The binding site on the iron dicitrate transport regulator FecR, from Pseudomonadota, posed a problem of fit: a binder had to cover small and nonpolar side chains on a helix and the adjoining loop while accommodating an aspartate and the polar backbone of a nearby strand. All structures and outcomes here were computed by a prediction model, not measured, and real binding may differ.

Target sequence: MEPWPADRQRQRLDDFVAELGRYRQGWLRCDPAVGHLRISGTFALGDSEQTLQALVDALPIRAQRRTRFWVTLTAA

Starting antibody Fv: VH: EVQLVESGGGLVQPGGSLRLSCAASGFTISTSSMHWVRQATGKGLEWVSGIIRSVIIGYPDSVKGRFTISRENAKNSLYLQMNSLRAGDTAVYYCARFLTHTSDPETGMDVWGQGTTVTVSS VL: DIQMTQSPSTLSASVGDRVTITCRASQSVYYMFAWYQQKPGKAPKLLIYKASTLYSGVPSRFSGSGSGTEFTLTISSLQPDDFATYYCKQHLLIVTFGQGTKVEIK

A model of the two together, with the target as the first chain:
Amino acid sequence: MEPWPADRQRQRLDDFVAELGRYRQGWLRCDPAVGHLRISGTFALGDSEQTLQALVDALPIRAQRRTRFWVTLTAA
Amino acid sequence: EVQLVESGGGLVQPGGSLRLSCAASGFTISTSSMHWVRQATGKGLEWVSGIIRSVIIGYPDSVKGRFTISRENAKNSLYLQMNSLRAGDTAVYYCARFLTHTSDPETGMDVWGQGTTVTVSS
Amino acid sequence: DIQMTQSPSTLSASVGDRVTITCRASQSVYYMFAWYQQKPGKAPKLLIYKASTLYSGVPSRFSGSGSGTEFTLTISSLQPDDFATYYCKQHLLIVTFGQGTKVEIK
């Protein structure tokens, strides 16, 4: 079993998104306007799409999808 | 009819364990934001944990390392495993659903159960 | 953690009064904010979400305003059913409730 990533405590969204991008194909980027948002919790990085949707549900952001392989998180 | 029903509360000694259950009906918990909130007698509401889709969004320091939120999609149920219980964990425990829309962020806890009481006493 | 501070902790009011409760967040929570009503022995009920959106079935005498760090719940003409405790809540990922405001009969 892949170890669940260590608890995140007030990690910047842009840093987390860069890490999450390593678990999926294509480009995943965080608009600078929302990169400063802080996240905390326990995240399953191997299920990157569910993780993205959870962030959209819990933060004032949206997922702008230009293609299935090009996603930008922007201000909602 | 949307409904949440908590169970599993009871009297337990310090250091003991309990597992709370929350059975959901009228909606699918796997696509919802589900939370545990507790309230000691005469006190305010305290968030305990939440799970959004496949993500556990955390625990306050007061329960971190001792409590674990989980769910079982086949039974449409949410759980809270409570270990190393302390007197300060005595409370009514509610399970709650956030109102969720795909075009909007999470908004508020629109459905609550009636609560299950946990008493931690020697 | 984001701290939520309600004011006042208790208020006494008569039927027909305008009641205002404020909630301050220690940092911006944007619109990730809601108000709840709770009566003794009962679970809380959602009143207002997204700071100002009235939940279905909630009487129009309830209204919410504010964004960011300061939020207000107003009851335009207090009714007997409105004597209760009110909680604010932020949910910018981690959830925090205010300490509550008890609205009592004068």

Binder residues carry H: for the heavy chain or L: for the light chain, and unprefixed residues belong to the target. Numbering is sequential along each chain, not by an antibody scheme.

In the starting model, CDR-H2 lay against the helix around Ala54 and the strand at Thr42, CDR-H3 reached Asp57, and the light chain covered Leu59 and Pro60. Each step mutated the best design so far, called the template.

## Step 1: H:E106K/L:H91K

In the H:E106K/L:H91K variant, predicted recognition of the target was essentially unchanged. In CDR-H3, H:Glu106 had rested against Asp57 with a hydrogen bond between their backbones; lysine bonded instead to the backbone of Val56, Leu59 and Ile61. In CDR-L3, L:Lys91 replaced a marginal Ala58 contact with a hydrogen bond to the Asp57 backbone. L:Tyr31 gained contact with Ala76, but L:Met32 lost Ala58 and L:Leu92 lost Leu59, perhaps offsetting the new bonds. The template was kept.

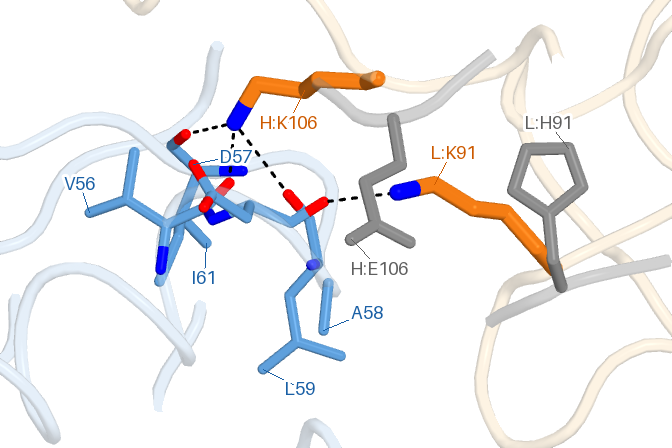
H:E106K/L:H91K beside Val56, Asp57, Ala58, Leu59 and Ile61, with old side chains gray, new ones orange and target residues blue. Only one of the repeated predictions is pictured each time, with dashes for its possible hydrogen bonds; the text follows the consensus of the predictions, so the two can differ.

## Step 2: L:Y30R

In the presence of L:Y30R, modelled binding appeared diminished. In CDR-L1, L:Tyr30 had hydrogen-bonded to His36 and lain against Leu37 and Pro60. Arginine retained only Pro60, and its charge may have suited this largely nonpolar patch poorly. The mutation was dropped.

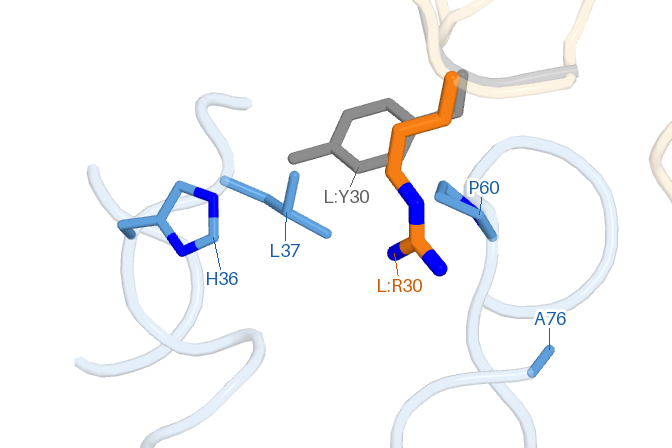
L:Y30R with His36, Leu37, Pro60 and Ala76.

## Step 3: H:S54G/L:Y31F

Variant H:S54G/L:Y31F gave a predicted affinity on a par with the template. In CDR-H2, H:Ser54 had grazed Asp47, Gln50 and Thr51, whereas glycine grazed only Gln50. In CDR-L1, L:Phe31 did not maintain the tyrosine's contact with Pro60. Possibly in compensation, H:Arg53 gained a backbone hydrogen bond to Gln50 and packing against Asp57. The pair was not adopted.

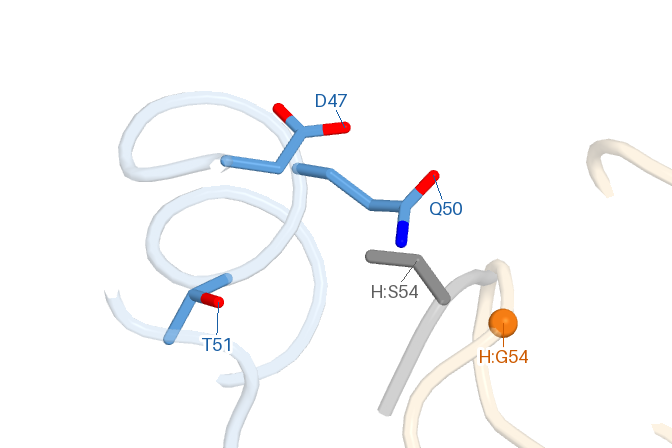
H:S54G with Asp47, Gln50 and Thr51.

## Step 4: H:I57N

The computed effect of H:I57N was a large reduction in target engagement. In CDR-H2, H:Ile57 had only brushed Ser40 and Gly41, yet the variant could not be placed reliably on the target and was discarded. Such slight contacts did not explain the loss; the branched hydrocarbon may have supported the loop in a way that a polar amide could not.

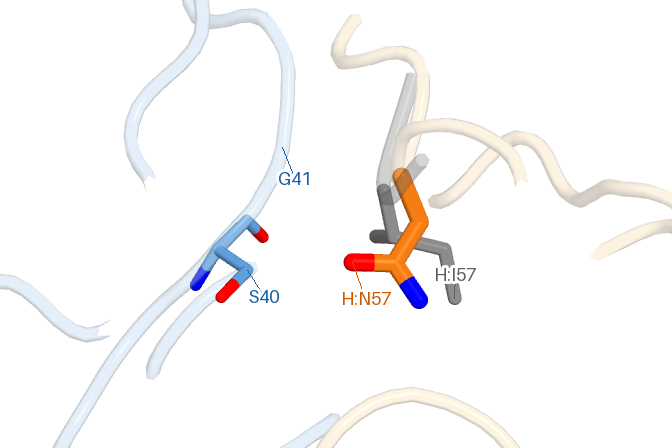
H:I57N overlaid on the template's pose, with Ser40 and Gly41.

## Step 5: H:I52M/H:I56S

Our calculations indicated that H:I52M/H:I56S strongly disfavored complex formation. These CDR-H2 residues had bridged helix and strand, with H:Ile52 against Ala54 and Asp57 and the H:Ile56 backbone bonded to that of Thr42. No dependable binding geometry emerged, and the template stood. Flexible methionine might have fitted the helix poorly, or serine might have loosened the loop, but the effects could not be separated.

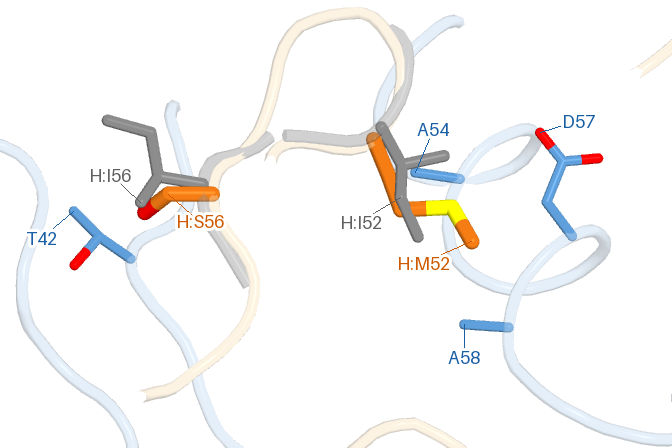
H:I52M/H:I56S with Thr42, Ala54, Asp57 and Ala58.

## Step 6: H:I57H/L:L92Y

In the H:I57H/L:L92Y variant, predicted recognition was far poorer. H:Ile57 had skimmed Ser40 and Gly41, and L:Leu92 in CDR-L3 had nestled against Leu59 and Pro60. The variant's placement was too uncertain to assign contacts, and it was rejected. Given step 4, losing the isoleucine could have sufficed, though the bulkier tyrosine may also have contributed.

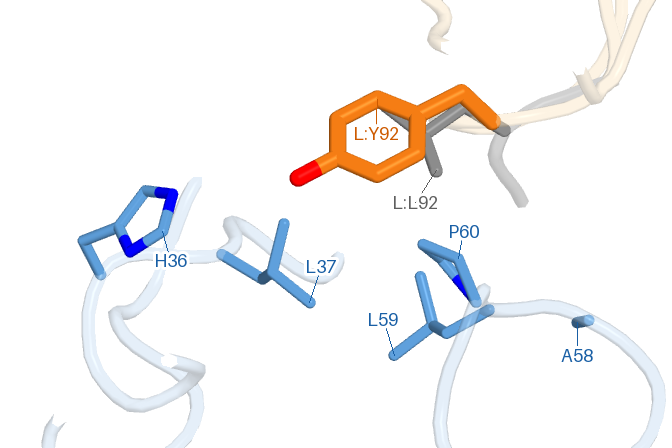
L:L92Y overlaid on the template's pose, with His36, Leu37, Ala58, Leu59 and Pro60.

## Step 7: H:I52Q

With H:I52Q present, modelled binding appeared greatly diminished. Isoleucine had sat against Ala54 and Asp57, whereas glutamine yielded no trustworthy complex and was not retained. This single mutation isolated the position, suggesting that the helix surface around the small Ala54 preferred a compact nonpolar partner to a flexible amide.

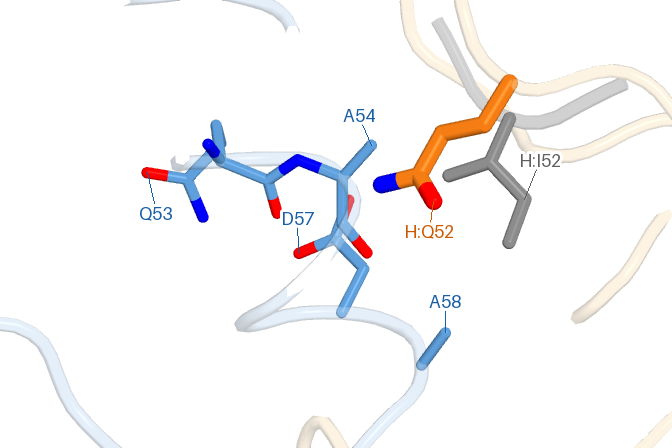
H:I52Q superimposed on the template's pose, with Gln53, Ala54, Asp57 and Ala58.

## Step 8: H:D104E/L:Y31F

Variant H:D104E/L:Y31F brought a gain in predicted affinity and became the template. In CDR-H3, H:Asp104 had made no consistent target contact, while glutamate, one methylene longer, just reached Val56, Asp57 and Arg62. L:Phe31 lay against Pro60 as tyrosine had. Weak attraction to Arg62 or a less polar ring beside the proline might have helped, but the contacts changed little. Neither mutation was tested alone, so the credit belonged to the pair.

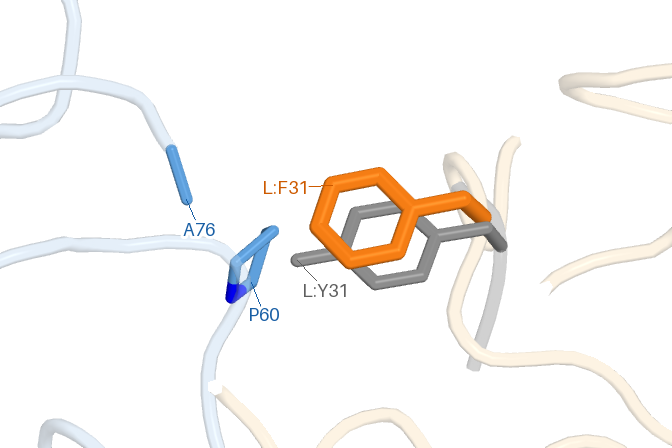
L:Y31F with Pro60 and Ala76.

## Step 9: H:I57N

Relative to the new template, H:I57N again sharply reduced computed target engagement. Isoleucine had still made only glancing contact with Ser40 and Gly41, and asparagine again left the binding geometry unresolved, so it was discarded. The repeat strengthened the inference that this side chain mattered for loop shape.

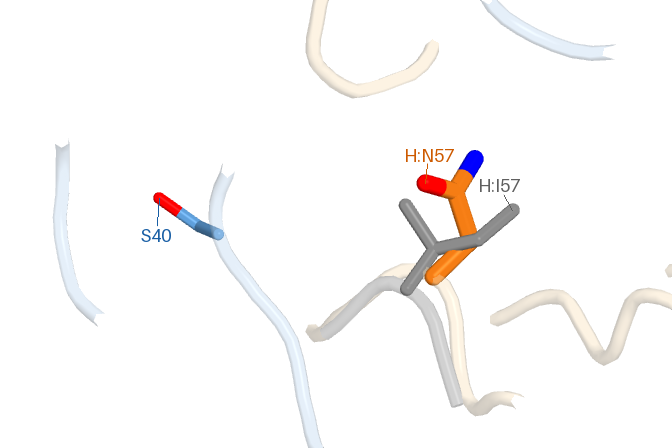
H:I57N superimposed on the template's pose, with Ser40.

## Step 10: L:L93M

Our calculations indicated that L:L93M favored complex formation. In CDR-L3, L:Leu93 had contacted Ile39 and Ser40 while its backbone hydrogen-bonded to that of Ala58. Methionine preserved these interactions and added packing against Ala58 and Leu59, although H:Arg53 lost its packing against Gln50. The longer, unbranched side chain probably filled the space between strand and helix more completely. The mutation was carried into the template.

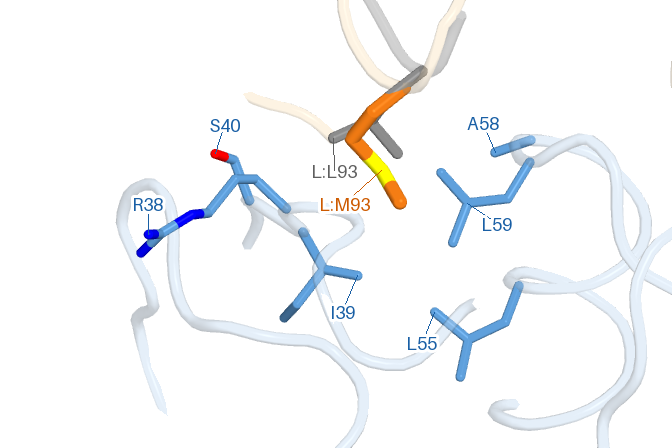
L:L93M with Arg38, Ile39, Ser40, Leu55, Ala58 and Leu59.

## Step 11: H:E106A

In the H:E106A variant, predicted recognition was intact. H:Glu106 had offered Asp57 packing and a backbone hydrogen bond, but had also brought a negative charge close to it. Alanine made no persistent contact, so relief of repulsion may have balanced the lost interactions. The template kept glutamate.

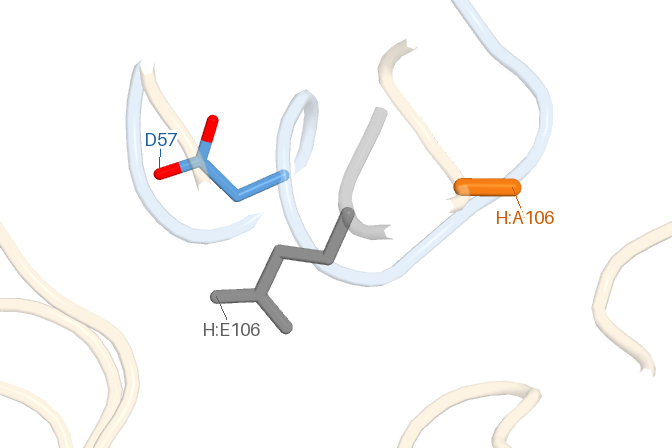
H:E106A with Asp57.

## Step 12: L:Y30G/L:L92R

In the presence of L:Y30G/L:L92R, modelled binding appeared severely diminished. L:Tyr30 had engaged His36, Leu37 and Pro60, and L:Leu92 had covered Leu59 and Pro60. The variant had no reliable bound arrangement and was set aside. Removing a ring and adding a charge probably stripped this patch of its nonpolar cover, though neither mutation could be blamed individually.

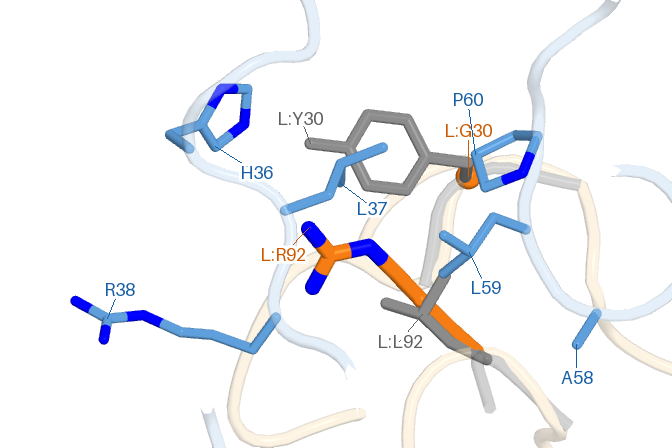
L:Y30G/L:L92R overlaid on the template's pose, with His36, Leu37, Arg38, Ala58, Leu59 and Pro60.

## Step 13: H:E106Y

Variant H:E106Y roughly matched the template in predicted affinity. Tyrosine still leaned on Asp57, without glutamate's like charge but also without its backbone hydrogen bond. Together with the lysine and alanine variants, this suggested a permissive position. The template did not change.

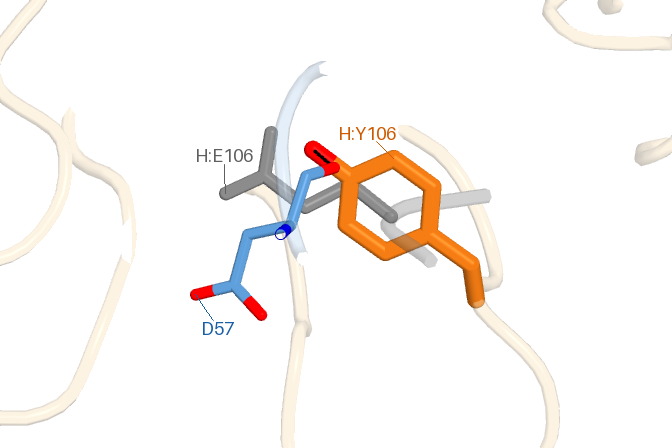
H:E106Y with Asp57.

## Step 14: H:I52M/L:H91I

The effect of H:I52M/L:H91I on computed target engagement was a steep reduction. H:Ile52 had fitted against Ala54, Asp57 and Ala58, while L:His91 had scarcely reached Ala58. The variant could not be positioned with confidence and was dropped. Methionine at H:52 was shared with step 5, which made it a suspect, but it was never tested alone.

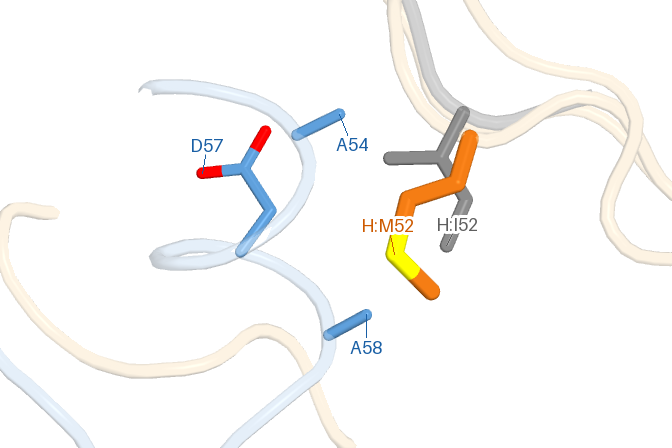
H:I52M superimposed on the template's pose, with Ala54, Asp57 and Ala58.

## Step 15: L:Y30Q

Our calculations indicated that L:Y30Q was about neutral toward complex formation. Glutamine kept Pro60 but gave up the His36 hydrogen bond and the Leu37 contact. Arginine had lost the same interactions in step 2, so its penalty may have come from charge or length, although the templates differed. Tyrosine was retained.

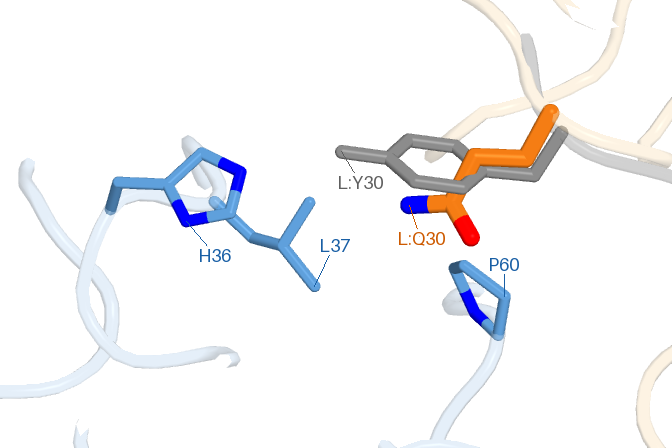
L:Y30Q with His36, Leu37 and Pro60.

## The final design and what the target favored

The best design was the step 10 template, carrying H:D104E/L:Y31F/L:L93M. It was predicted to bind far better than the start, with moderate confidence in the modelled interface.

Final sequence: VH: EVQLVESGGGLVQPGGSLRLSCAASGFTISTSSMHWVRQATGKGLEWVSGIIRSVIIGYPDSVKGRFTISRENAKNSLYLQMNSLRAGDTAVYYCARFLTHTSEPETGMDVWGQGTTVTVSS VL: DIQMTQSPSTLSASVGDRVTITCRASQSVYFMFAWYQQKPGKAPKLLIYKASTLYSGVPSRFSGSGSGTEFTLTISSLQPDDFATYYCKQHLMIVTFGQGTKVEIK

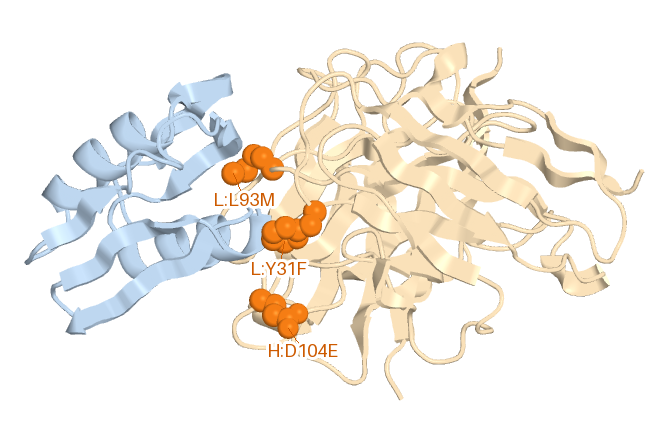
The whole final complex, with the target pale blue, the binder pale orange and the H:D104E/L:Y31F/L:L93M side chains as orange spheres.

On the heavy chain, the predictions favored a largely hydrophobic CDR-H2, with H:Ile52 against the helix and H:Ile57 preserved despite its sparse contacts. The H:Arg53 salt bridge to Asp57, H:Val55 against Phe43 and Ala54, and the H:Ile56 backbone bond to Thr42 completed that surface, though none was probed alone.

On the light chain, they favored flexible methionine at L:93 between strand and helix, and nonpolar cover for Leu59 and Pro60 from L:Met32 and L:Leu92. Phenylalanine at L:31 helped in combination with glutamate at H:104. There was latitude at H:106, and L:30 accepted tyrosine or glutamine.

The predictions argued against polar amides at H:52 and H:57 and against arginine at L:30. Methionine at H:52, serine at H:56, and bulky or charged residues at L:92 also looked best avoided, though that evidence came only from paired mutations.